# Nanobody edits against an Hpt domain from Planctomycetota

The target was an Hpt domain-containing protein from Planctomycetota, and the sequence used may represent one domain of it. The site was a mostly helical surface, where hydrophobic side chains lay among charged and polar ones. The binder was a 118-residue nanobody (VHH).

Target sequence: MIRLKNMDSVQPIYSQLACDPEIADIVDMFVSEIPGRVEKMLRQLNEKNWDELQRTAHQLKGSAGSYGFEPLSPSAHRVEQAIRNGEPEETIRQCVVELIDLCGQVRCGRPE

Starting binder: QVQLVETGGGLVQPGGSLKLSCAASGSSGSMRLAGWYRQAPGKQRELVATMAGVWGFTSEDSVKGRFTISRDNAKNTVYLQMNSLKPEDTAVYYCNADLAGSNYPDYWGQGTQVTVSS

Predicted complex (target, then binder):
Amino acid sequence: MIRLKNMDSVQPIYSQLACDPEIADIVDMFVSEIPGRVEKMLRQLNEKNWDELQRTAHQLKGSAGSYGFEPLSPSAHRVEQAIRNGEPEETIRQCVVELIDLCGQVRCGRPE
Amino acid sequence: QVQLVETGGGLVQPGGSLKLSCAASGSSGSMRLAGWYRQAPGKQRELVATMAGVWGFTSEDSVKGRFTISRDNAKNTVYLQMNSLKPEDTAVYYCNADLAGSNYPDYWGQGTQVTVSS
């Protein structure tokens, strides 16, 4: 798994809770798990495993919110809704790509 | 009118390297989701590597550490670097991509043959 170098102009997303030393380790763990979650969603998308993809998006929505990465939650919710509503595969794919792009912006630490 | 064109295939000895390219022709949007697939004779097509946003993944343990996906946004091109090639990597390699602004769900290339043989 690698981060592609040619992605331009990515604006970072930091945790709203980054200043809390009691949560910093959990925030770091969440950020470190992002690559695995993205890979999982891509496999589920490619296999058209909609039930599991919906569950993965739901879990990410909740954990992102809990660890102060609120910008991910609406995007994860759109994936859930597209699947729940029986939207076309292209719509589900577009929602997943949007969520994955935001996941690529997630960073440890604090804005400065 | 948009086409995906794979290049870089060929005959190589075991242990050798090849770099496959997949370029979108015409006035097309950027590749947002792209993948490399392979199909050996008598087998089903299988995903080898995928790219989404800033992320690149290889899909099979058998290629882990030997194959790397990359991209060049300026050329709207995705690459598959294949190292330490083995006879079992022999297959037709296909590129599949989702292009921004397209009304079609995805595009496929015609494939490029990779043959690893003594």
């Amino acid at each position: 798994m690698i981060r592609l170098k040619n992605m331009d102009s990515v604006q970072p997303i930091y945790s709203q809770l980054a200043c809390d030393p009691e949560i910093a380790d959990i925030v770091d763990m969440f950020v470190s798990e992002i690559p695995g979650r993205v890979e999982k969603m891509l496999r589920q998308l490619n296999e058209k495993n909609w039930d599991e993809l919906q569950r993965t998006a739901h879990q990410l929505k909740g954990s992102a919110g809990s660890y102060g990465f609120e910008p991910l939650s609406p995007s994860a919710h759109r994936v859930e809704q597209a699947i729940r509503n029986g939207e076309p595969e292209e719509t589900i794919r577009q929602c997943v790509v949007e969520l994955i792009d935001l996941c690529g912006q997630v960073r440890c630490g604090r804005p400065e | 009118q948009v086409q995906l064109v794979e290049t870089g295939g060929g005959l190589v000895q075991p242990g050798g390297s090849l770099k496959l390219s997949c370029a979108a022709s015409g006035s097309s949007g950027s590749m947002r989701l792209a993948g490399w697939y392979r199909q050996a004779p008598g087998k089903q097509r299988e995903l080898v590597a995928t790219m989404a946003g800033v992320w690149g993944f290889t899909s099979e343990d058998s290629v882990k550490g030997r194959f790397t996906i990359s991209r060049d946004n300026a050329k709207n091109t995705v690459y598959l670097q294949m190292n330490s090639l083995k006879p079992e990597d022999t297959a037709v390699y296909y590129c599949n991509a989702d292009l921004a602004g397209s009304n079609y769900p995805d595009y496929w290339g015609q494939g490029t043959q990779v043959t690893v043989s003594s």

All structures and binding outcomes here were computed predictions, not measurements. Residues were numbered sequentially along each chain, without an antibody numbering scheme.

In the starting model, binder W55 in CDR2 lay against target M1, I34, P35, V38, I100, C103 and G104 and hydrogen-bonded to the I100 backbone. Binder F57 covered target M1, V38, E39 and L42, while binder R32 and L33 in CDR1 met target V97 and R93, respectively. Each trial edited the reference, meaning the best design so far, and was compared with it.

## The rim of the interface

Trial 1 changed G to S at position 53 in CDR2 and Y to A at position 104 in CDR3. Carrying both edits, the binder was predicted to bind about as well as the reference. Binder G53 had only grazed target D101, whereas the serine rested against it and formed a hydrogen bond. Position 104 brushed target E90 with either side chain, and framework Y37 lost its hydrogen bond to target N46. Gain and loss may have cancelled, and neither edit was kept.

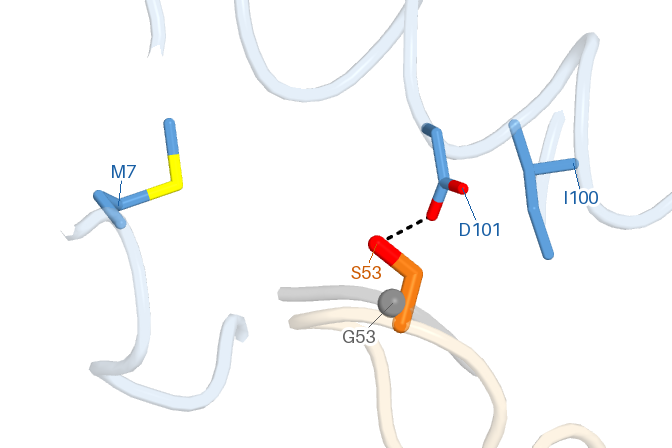
G to S at binder position 53 near target M7, I100 and D101, with the old side chain gray, the new one orange and target residues blue. Dashes in these pictures mark polar contacts in a single prediction; only those that persist from model to model count as bonds in the text.

Trial 2 changed S to T at position 28 in CDR1. All told, the variant's modelled binding was little different. Neither residue held a lasting contact with the target, so the extra methyl group presumably had nothing to cover. Serine stayed.

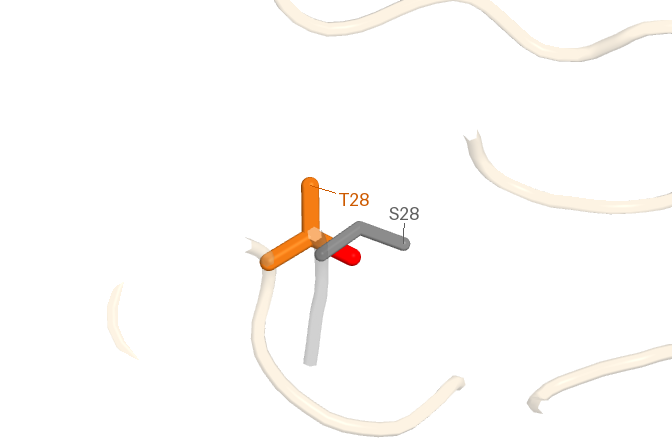
S to T at binder position 28, with no target residue close enough to be drawn.

Trial 3 changed S to P at position 59 in CDR2. With this edit, binding was expected to be comparable. Both residues merely skimmed target R43, which suggested that neither serine's hydroxyl nor proline's rigidity mattered much here. The edit was dropped.

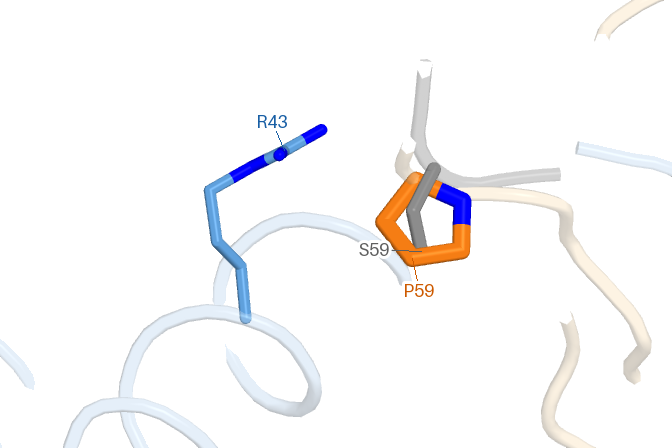
S to P at binder position 59, beside target R43.

## The hydrophobic face and target R93

Trial 4 changed L to E at position 33 in CDR1 and F to M at position 57 in CDR2. In the prediction, the pair seemed to hurt binding badly. Binder L33 had rested on target R93, and F57 had spanned the patch around target V38 and L42. The variant could not be placed with confidence, so its contacts were unknown. Glutamate might have paired with R93, but it also brought charge close to hydrophobic residues, while methionine gave up a flat ring. Either could have been responsible, and both were discarded.

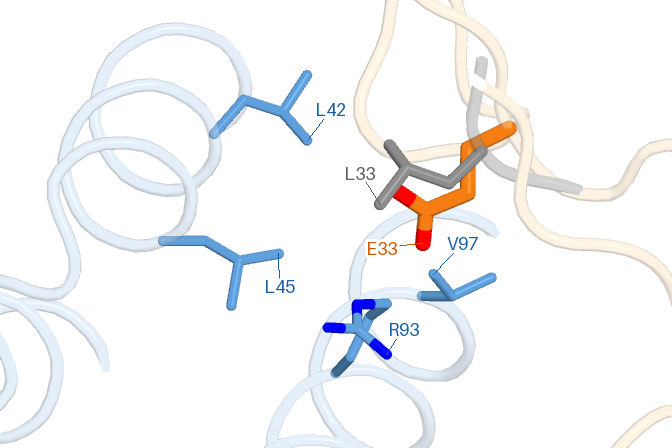
L to E at binder position 33, laid onto the earlier pose among target L42, L45, R93 and V97.

Trial 5 changed W to F at position 55 and F to I at position 57, both in CDR2. Bearing these substitutions, the binder had essentially unchanged predicted strength. F55 covered most of the same target surface, trading M1 for L4, but could not donate tryptophan's hydrogen bond to the I100 backbone. I57 kept target E39 and L42 and exchanged M1 and V38 for I2 and R43. The backbone of binder T58 gained a hydrogen bond to target R43, while binder Y37 lost its bond to target N46. The patch apparently accepted other hydrophobic shapes, but the reference stood.

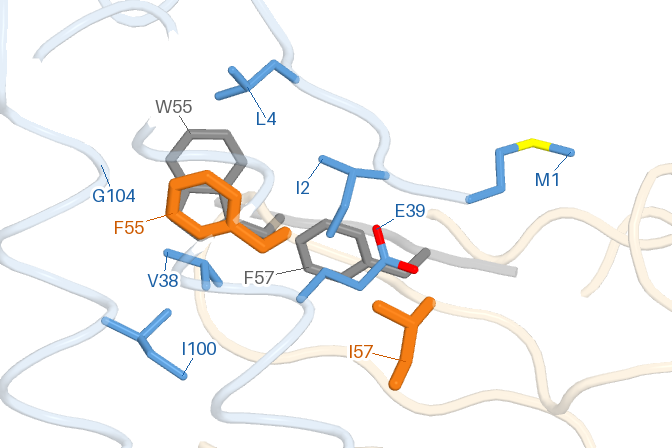
W to F at binder position 55 and F to I at position 57, with target M1, I2, L4, V38, E39, I100 and G104.

Trial 6 changed W to L at position 55 and D to W at position 98 in CDR3. Placed in the reference, these edits shifted predicted binding unfavorably. No reliable pose emerged. Leucine may have been too small for the surface that W55 had covered, or tryptophan too bulky where binder D98 had met target R93. Neither edit was tested alone or kept.

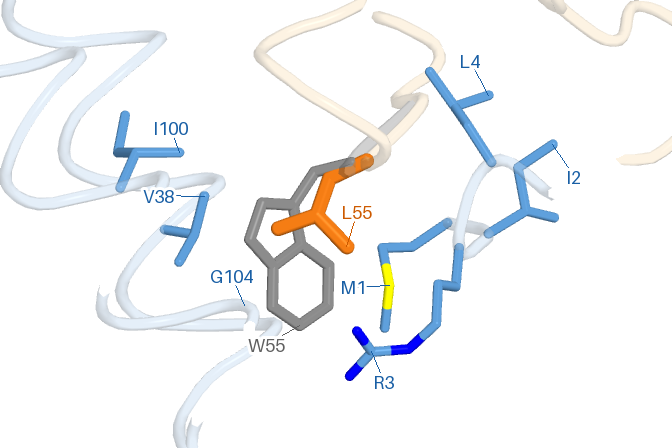
W to L at binder position 55, laid onto the earlier pose with target M1, I2, R3, L4, V38, I100 and G104.

## The helix bearing target V97 and D101

Trial 7 changed S to R at position 30 in CDR1 and V to P at position 54 in CDR2. Carrying both, the binder was predicted to be far stronger than the reference. S30 had made no stable contact, but R30 formed a salt bridge with target D101, lay against V10 and made a hydrogen bond to D8 involving the backbone. V54 had leaned on target R3 and shared a backbone hydrogen bond with L4, whereas P54, which lacks a backbone NH, only grazed G104.

The pose also moved. Binder R32 reached target D101, and binder L33 left target R93 for L42 and V97, a natural setting for leucine. Binder A52 lost target L42, and binder Y37 lost its bond to target N46. The salt bridge and the new seating were both plausible causes, and this trial could not divide the credit. Both edits entered the reference.

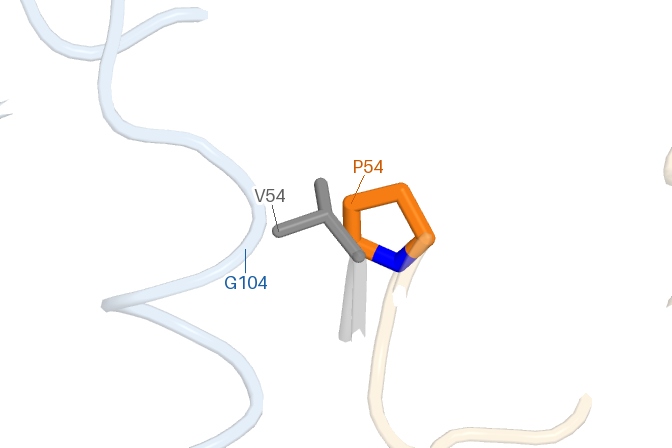
V to P at binder position 54 near target G104, with the old binder laid onto the new pose.

Trial 8 changed D to N at position 98. All told, this variant was predicted to bind more strongly. Binder D98 now lay against target V97, and asparagine kept that contact while adding a hydrogen bond to target Q94. A neutral amide probably suited a spot beside valine better than a carboxylate, and it could donate hydrogen bonds as well as accept them. N98 was carried forward.

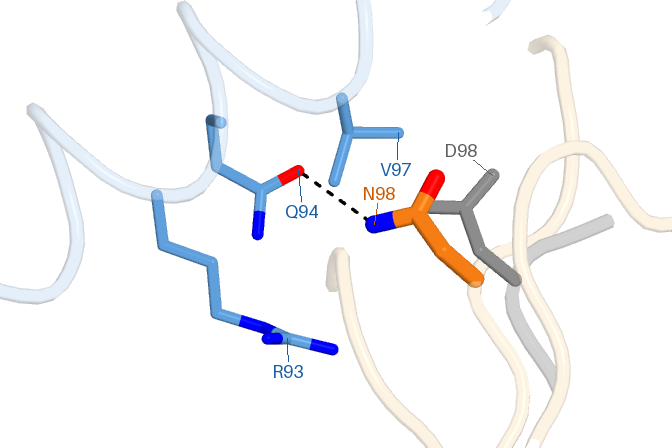
D to N at binder position 98, with target R93, Q94 and V97.

## The flanks of CDR2 and CDR3

Trial 9 changed T to L at position 58 in CDR2. With leucine there, predicted binding was about the same. Threonine had just brushed target E39, and leucine found no steady partner, so little appeared to be lost or gained. The edit was not retained.

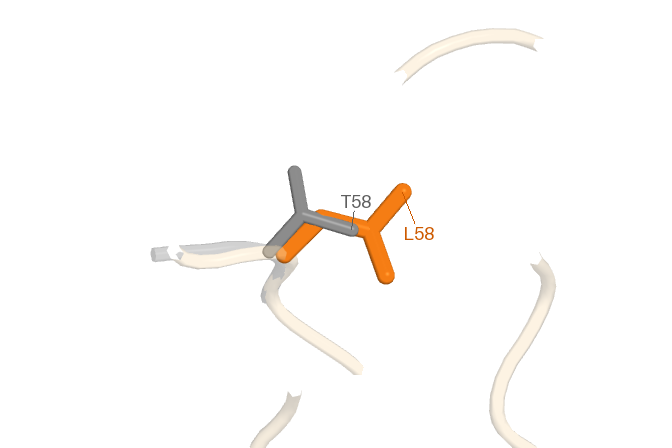
T to L at binder position 58, with no target residue near enough to be drawn.

Trial 10 changed G to P at position 56 in CDR2. The edit seemed not to matter for modelled binding. The starting backbone hydrogen bond from G56 to target I2 was already absent, and neither glycine nor proline engaged the target consistently. The loop apparently tolerated the stiffer residue, but glycine stayed.

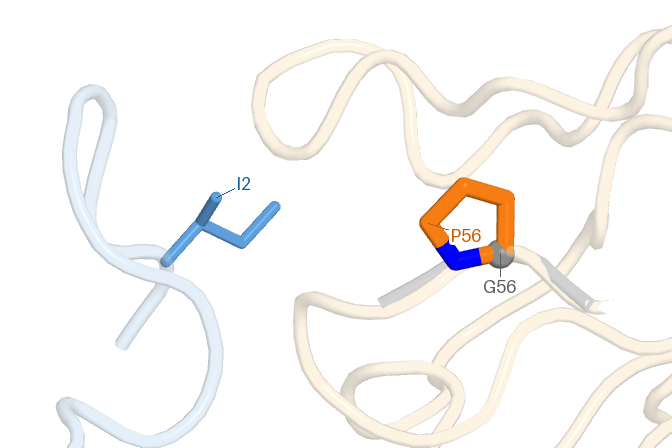
G to P at binder position 56, near target I2.

Trial 11 changed G to L at position 56 and D to L at position 106 in CDR3. Bearing these substitutions, the binder was predicted to bind far less strongly. Its position on the target became uncertain. Binder D106 had formed a salt bridge with target R93 and a hydrogen bond with Q94, neither of which a leucine side chain could supply. That loss was a plausible cause, although added bulk at position 56 could not be excluded. Both edits were dropped.

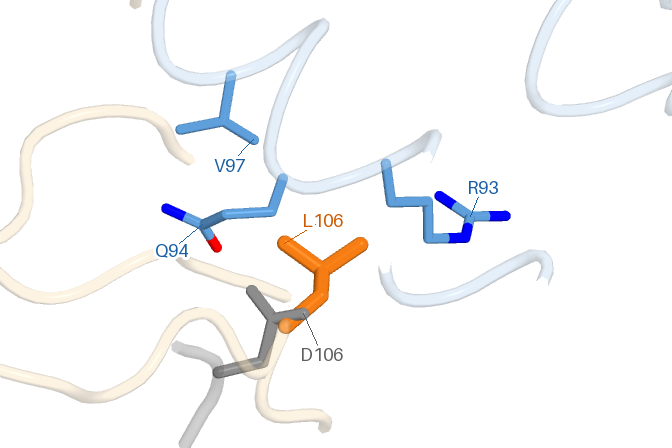
D to L at binder position 106, with target R93, Q94 and V97.

## The loops along target E90 to Q105

Trial 12 changed R to K at position 30 and L to Q at position 33. Together they shifted predicted binding sharply for the worse. Although still positive, K30 did not maintain the salt bridge to target D101. Polar Q33 only skimmed target L42, R93 and V97, where leucine had sat firmly on L42 and V97. The pose moved, binder R32 lost target D101, and binder N98 lost target Q94 and V97. Both edited positions had lost their hold, so neither could be blamed alone. The reference stood.

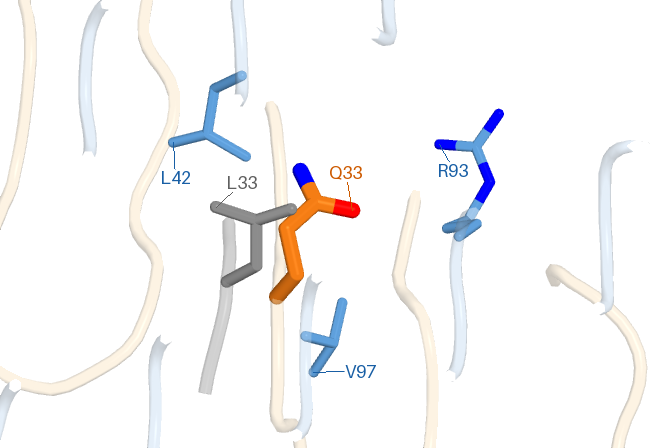
L to Q at binder position 33, with target L42, R93 and V97.

Trial 13 changed P to W at position 54 and N to D at position 96 in CDR3. Carrying these edits, the binder was probably much weaker, according to the prediction. No dependable pose was found. Tryptophan may have crowded the place where proline grazed target G104. Binder N96 had hydrogen-bonded to target R93, and aspartate could in principle have done so too, so the old contacts did not settle the cause. Neither edit was kept.

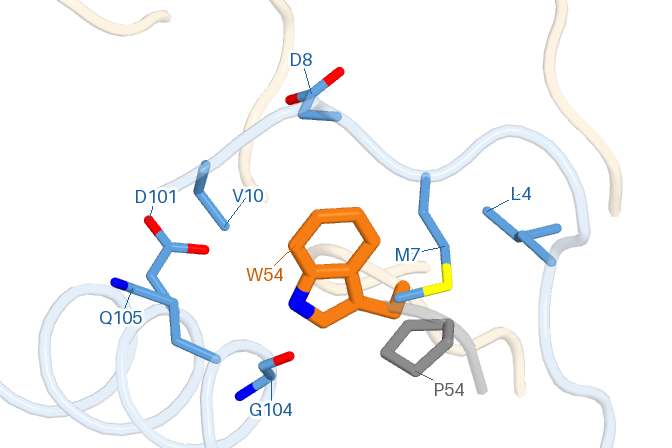
P to W at binder position 54, with target L4, M7, D8, V10, D101, G104 and Q105.

Trial 14 changed N to A at position 96 and N to E at position 98. All told, the variant's computed binding was far weaker. It too lacked a trustworthy pose. Alanine removed the amide at the position that had bonded to target R93, and glutamate returned a negative charge beside target V97, where N98 had bonded to Q94. Harm from that charge would fit trial 8, but the edits were not separated. Both were discarded.

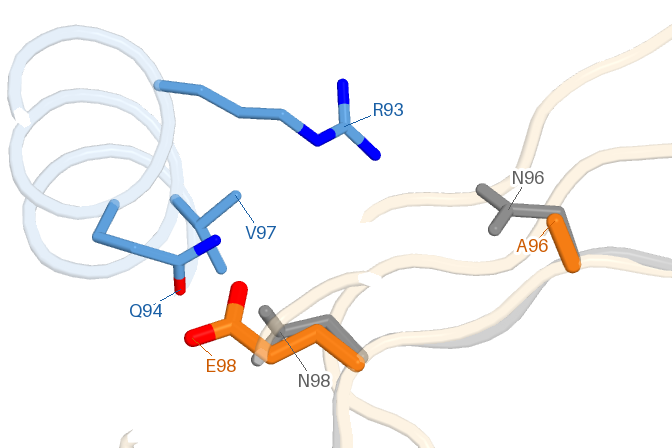
N to E at binder position 98 and N to A at position 96, laid onto the earlier pose with target R93, Q94 and V97.

Trial 15 changed R to Q at position 30. With this edit, binding was expected to be much poorer. Neutral glutamine could not form the salt bridge to target D101 and found no other lasting contact, and binder R32 also lost D101. This single edit isolated the importance of R30 in the reference. Since lysine had also failed to hold D101, arginine's reach and broad guanidinium group may have mattered along with its charge. R30 stayed.

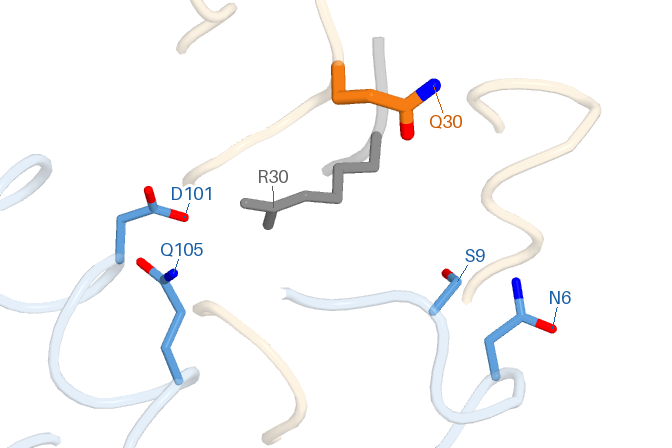
R to Q at binder position 30, with target N6, S9, D101 and Q105.

Trial 16 changed R to V at position 32 in CDR1. In the model, the edit seemed to help binding. Valine lay against target V97 and D101, as arginine had. The pose shifted, and binder Y104 settled onto target V97 and E98 and hydrogen-bonded to D101. Meanwhile, binder N98 lost its bond to target Q94, and binder D106 lost its salt bridge to target R93. The compact valine may have made room for the tyrosine, whose new contacts apparently outweighed those losses. V32 was carried forward.

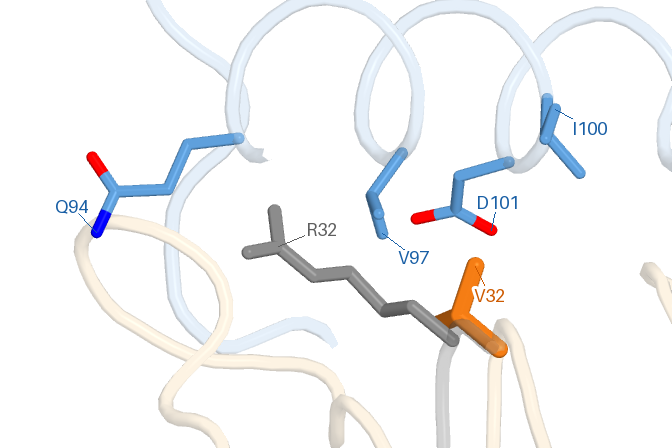
R to V at binder position 32, with target Q94, V97, I100 and D101.

Trial 17 changed N to R at position 98. Bearing this substitution, the binder was predicted to bind less strongly. Arginine kept the contact with target V97 and added a salt bridge to E90, and binder N103 gained a contact with target Q94. However, binder L33 lost target V97. An exposed salt bridge may have been worth less than that hydrophobic packing. N98 stayed.

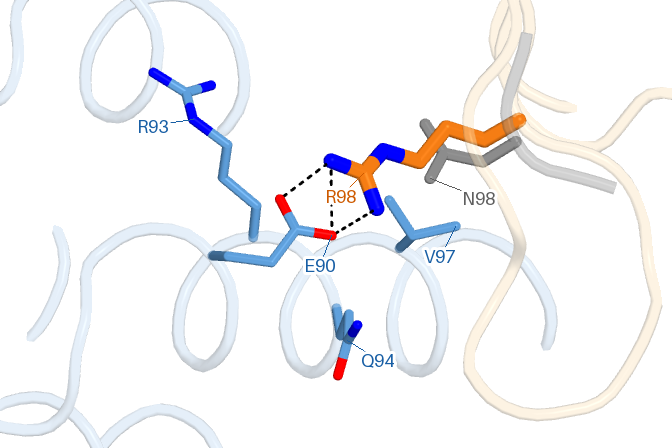
N to R at binder position 98, with target E90, R93, Q94 and V97.

## The assembled interface

The best design was the one from trial 16. It carried S to R at position 30, R to V at position 32, V to P at position 54 and D to N at position 98. Its predicted binding was far better than that of the start, and its interface was modelled with confidence.

Final binder: QVQLVETGGGLVQPGGSLKLSCAASGSSGRMVLAGWYRQAPGKQRELVATMAGPWGFTSEDSVKGRFTISRDNAKNTVYLQMNSLKPEDTAVYYCNANLAGSNYPDYWGQGTQVTVSS

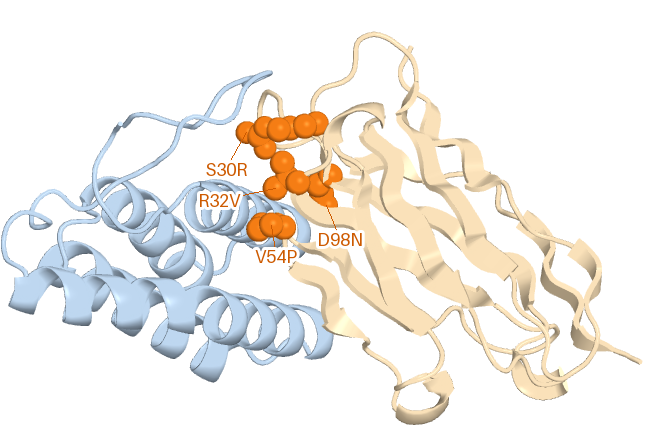
The whole final complex, with the target pale blue, the binder pale orange and side chains that differ from the start as orange spheres.

The predictions favored a binder that engaged target D101 and covered the hydrophobic surface nearby. Arginine at binder position 30 supplied the salt bridge and lay against target V10, while Y104 added a hydrogen bond to D101. Around target V97, the favored residues were a compact valine at binder position 32, leucine at 33 that also reached target L42, the Y104 ring, and a neutral amide at 98.

On the neighboring patch, binder W55 covered target I34, P35, V38, C103 and G104, and binder F57 covered target P35, E39 and L42. Large hydrophobic side chains suited these positions, with phenylalanine and isoleucine tolerated as a pair in the starting pose. The edits at binder positions 28, 58 and 59 made little predicted difference.

The predictions argued most directly against glutamine in place of R30 and against charge at position 98. Less certainly, because the edits came in pairs, they disfavored polar residues at 33, bulk at 54, leucine at 55, and replacing N96 or D106.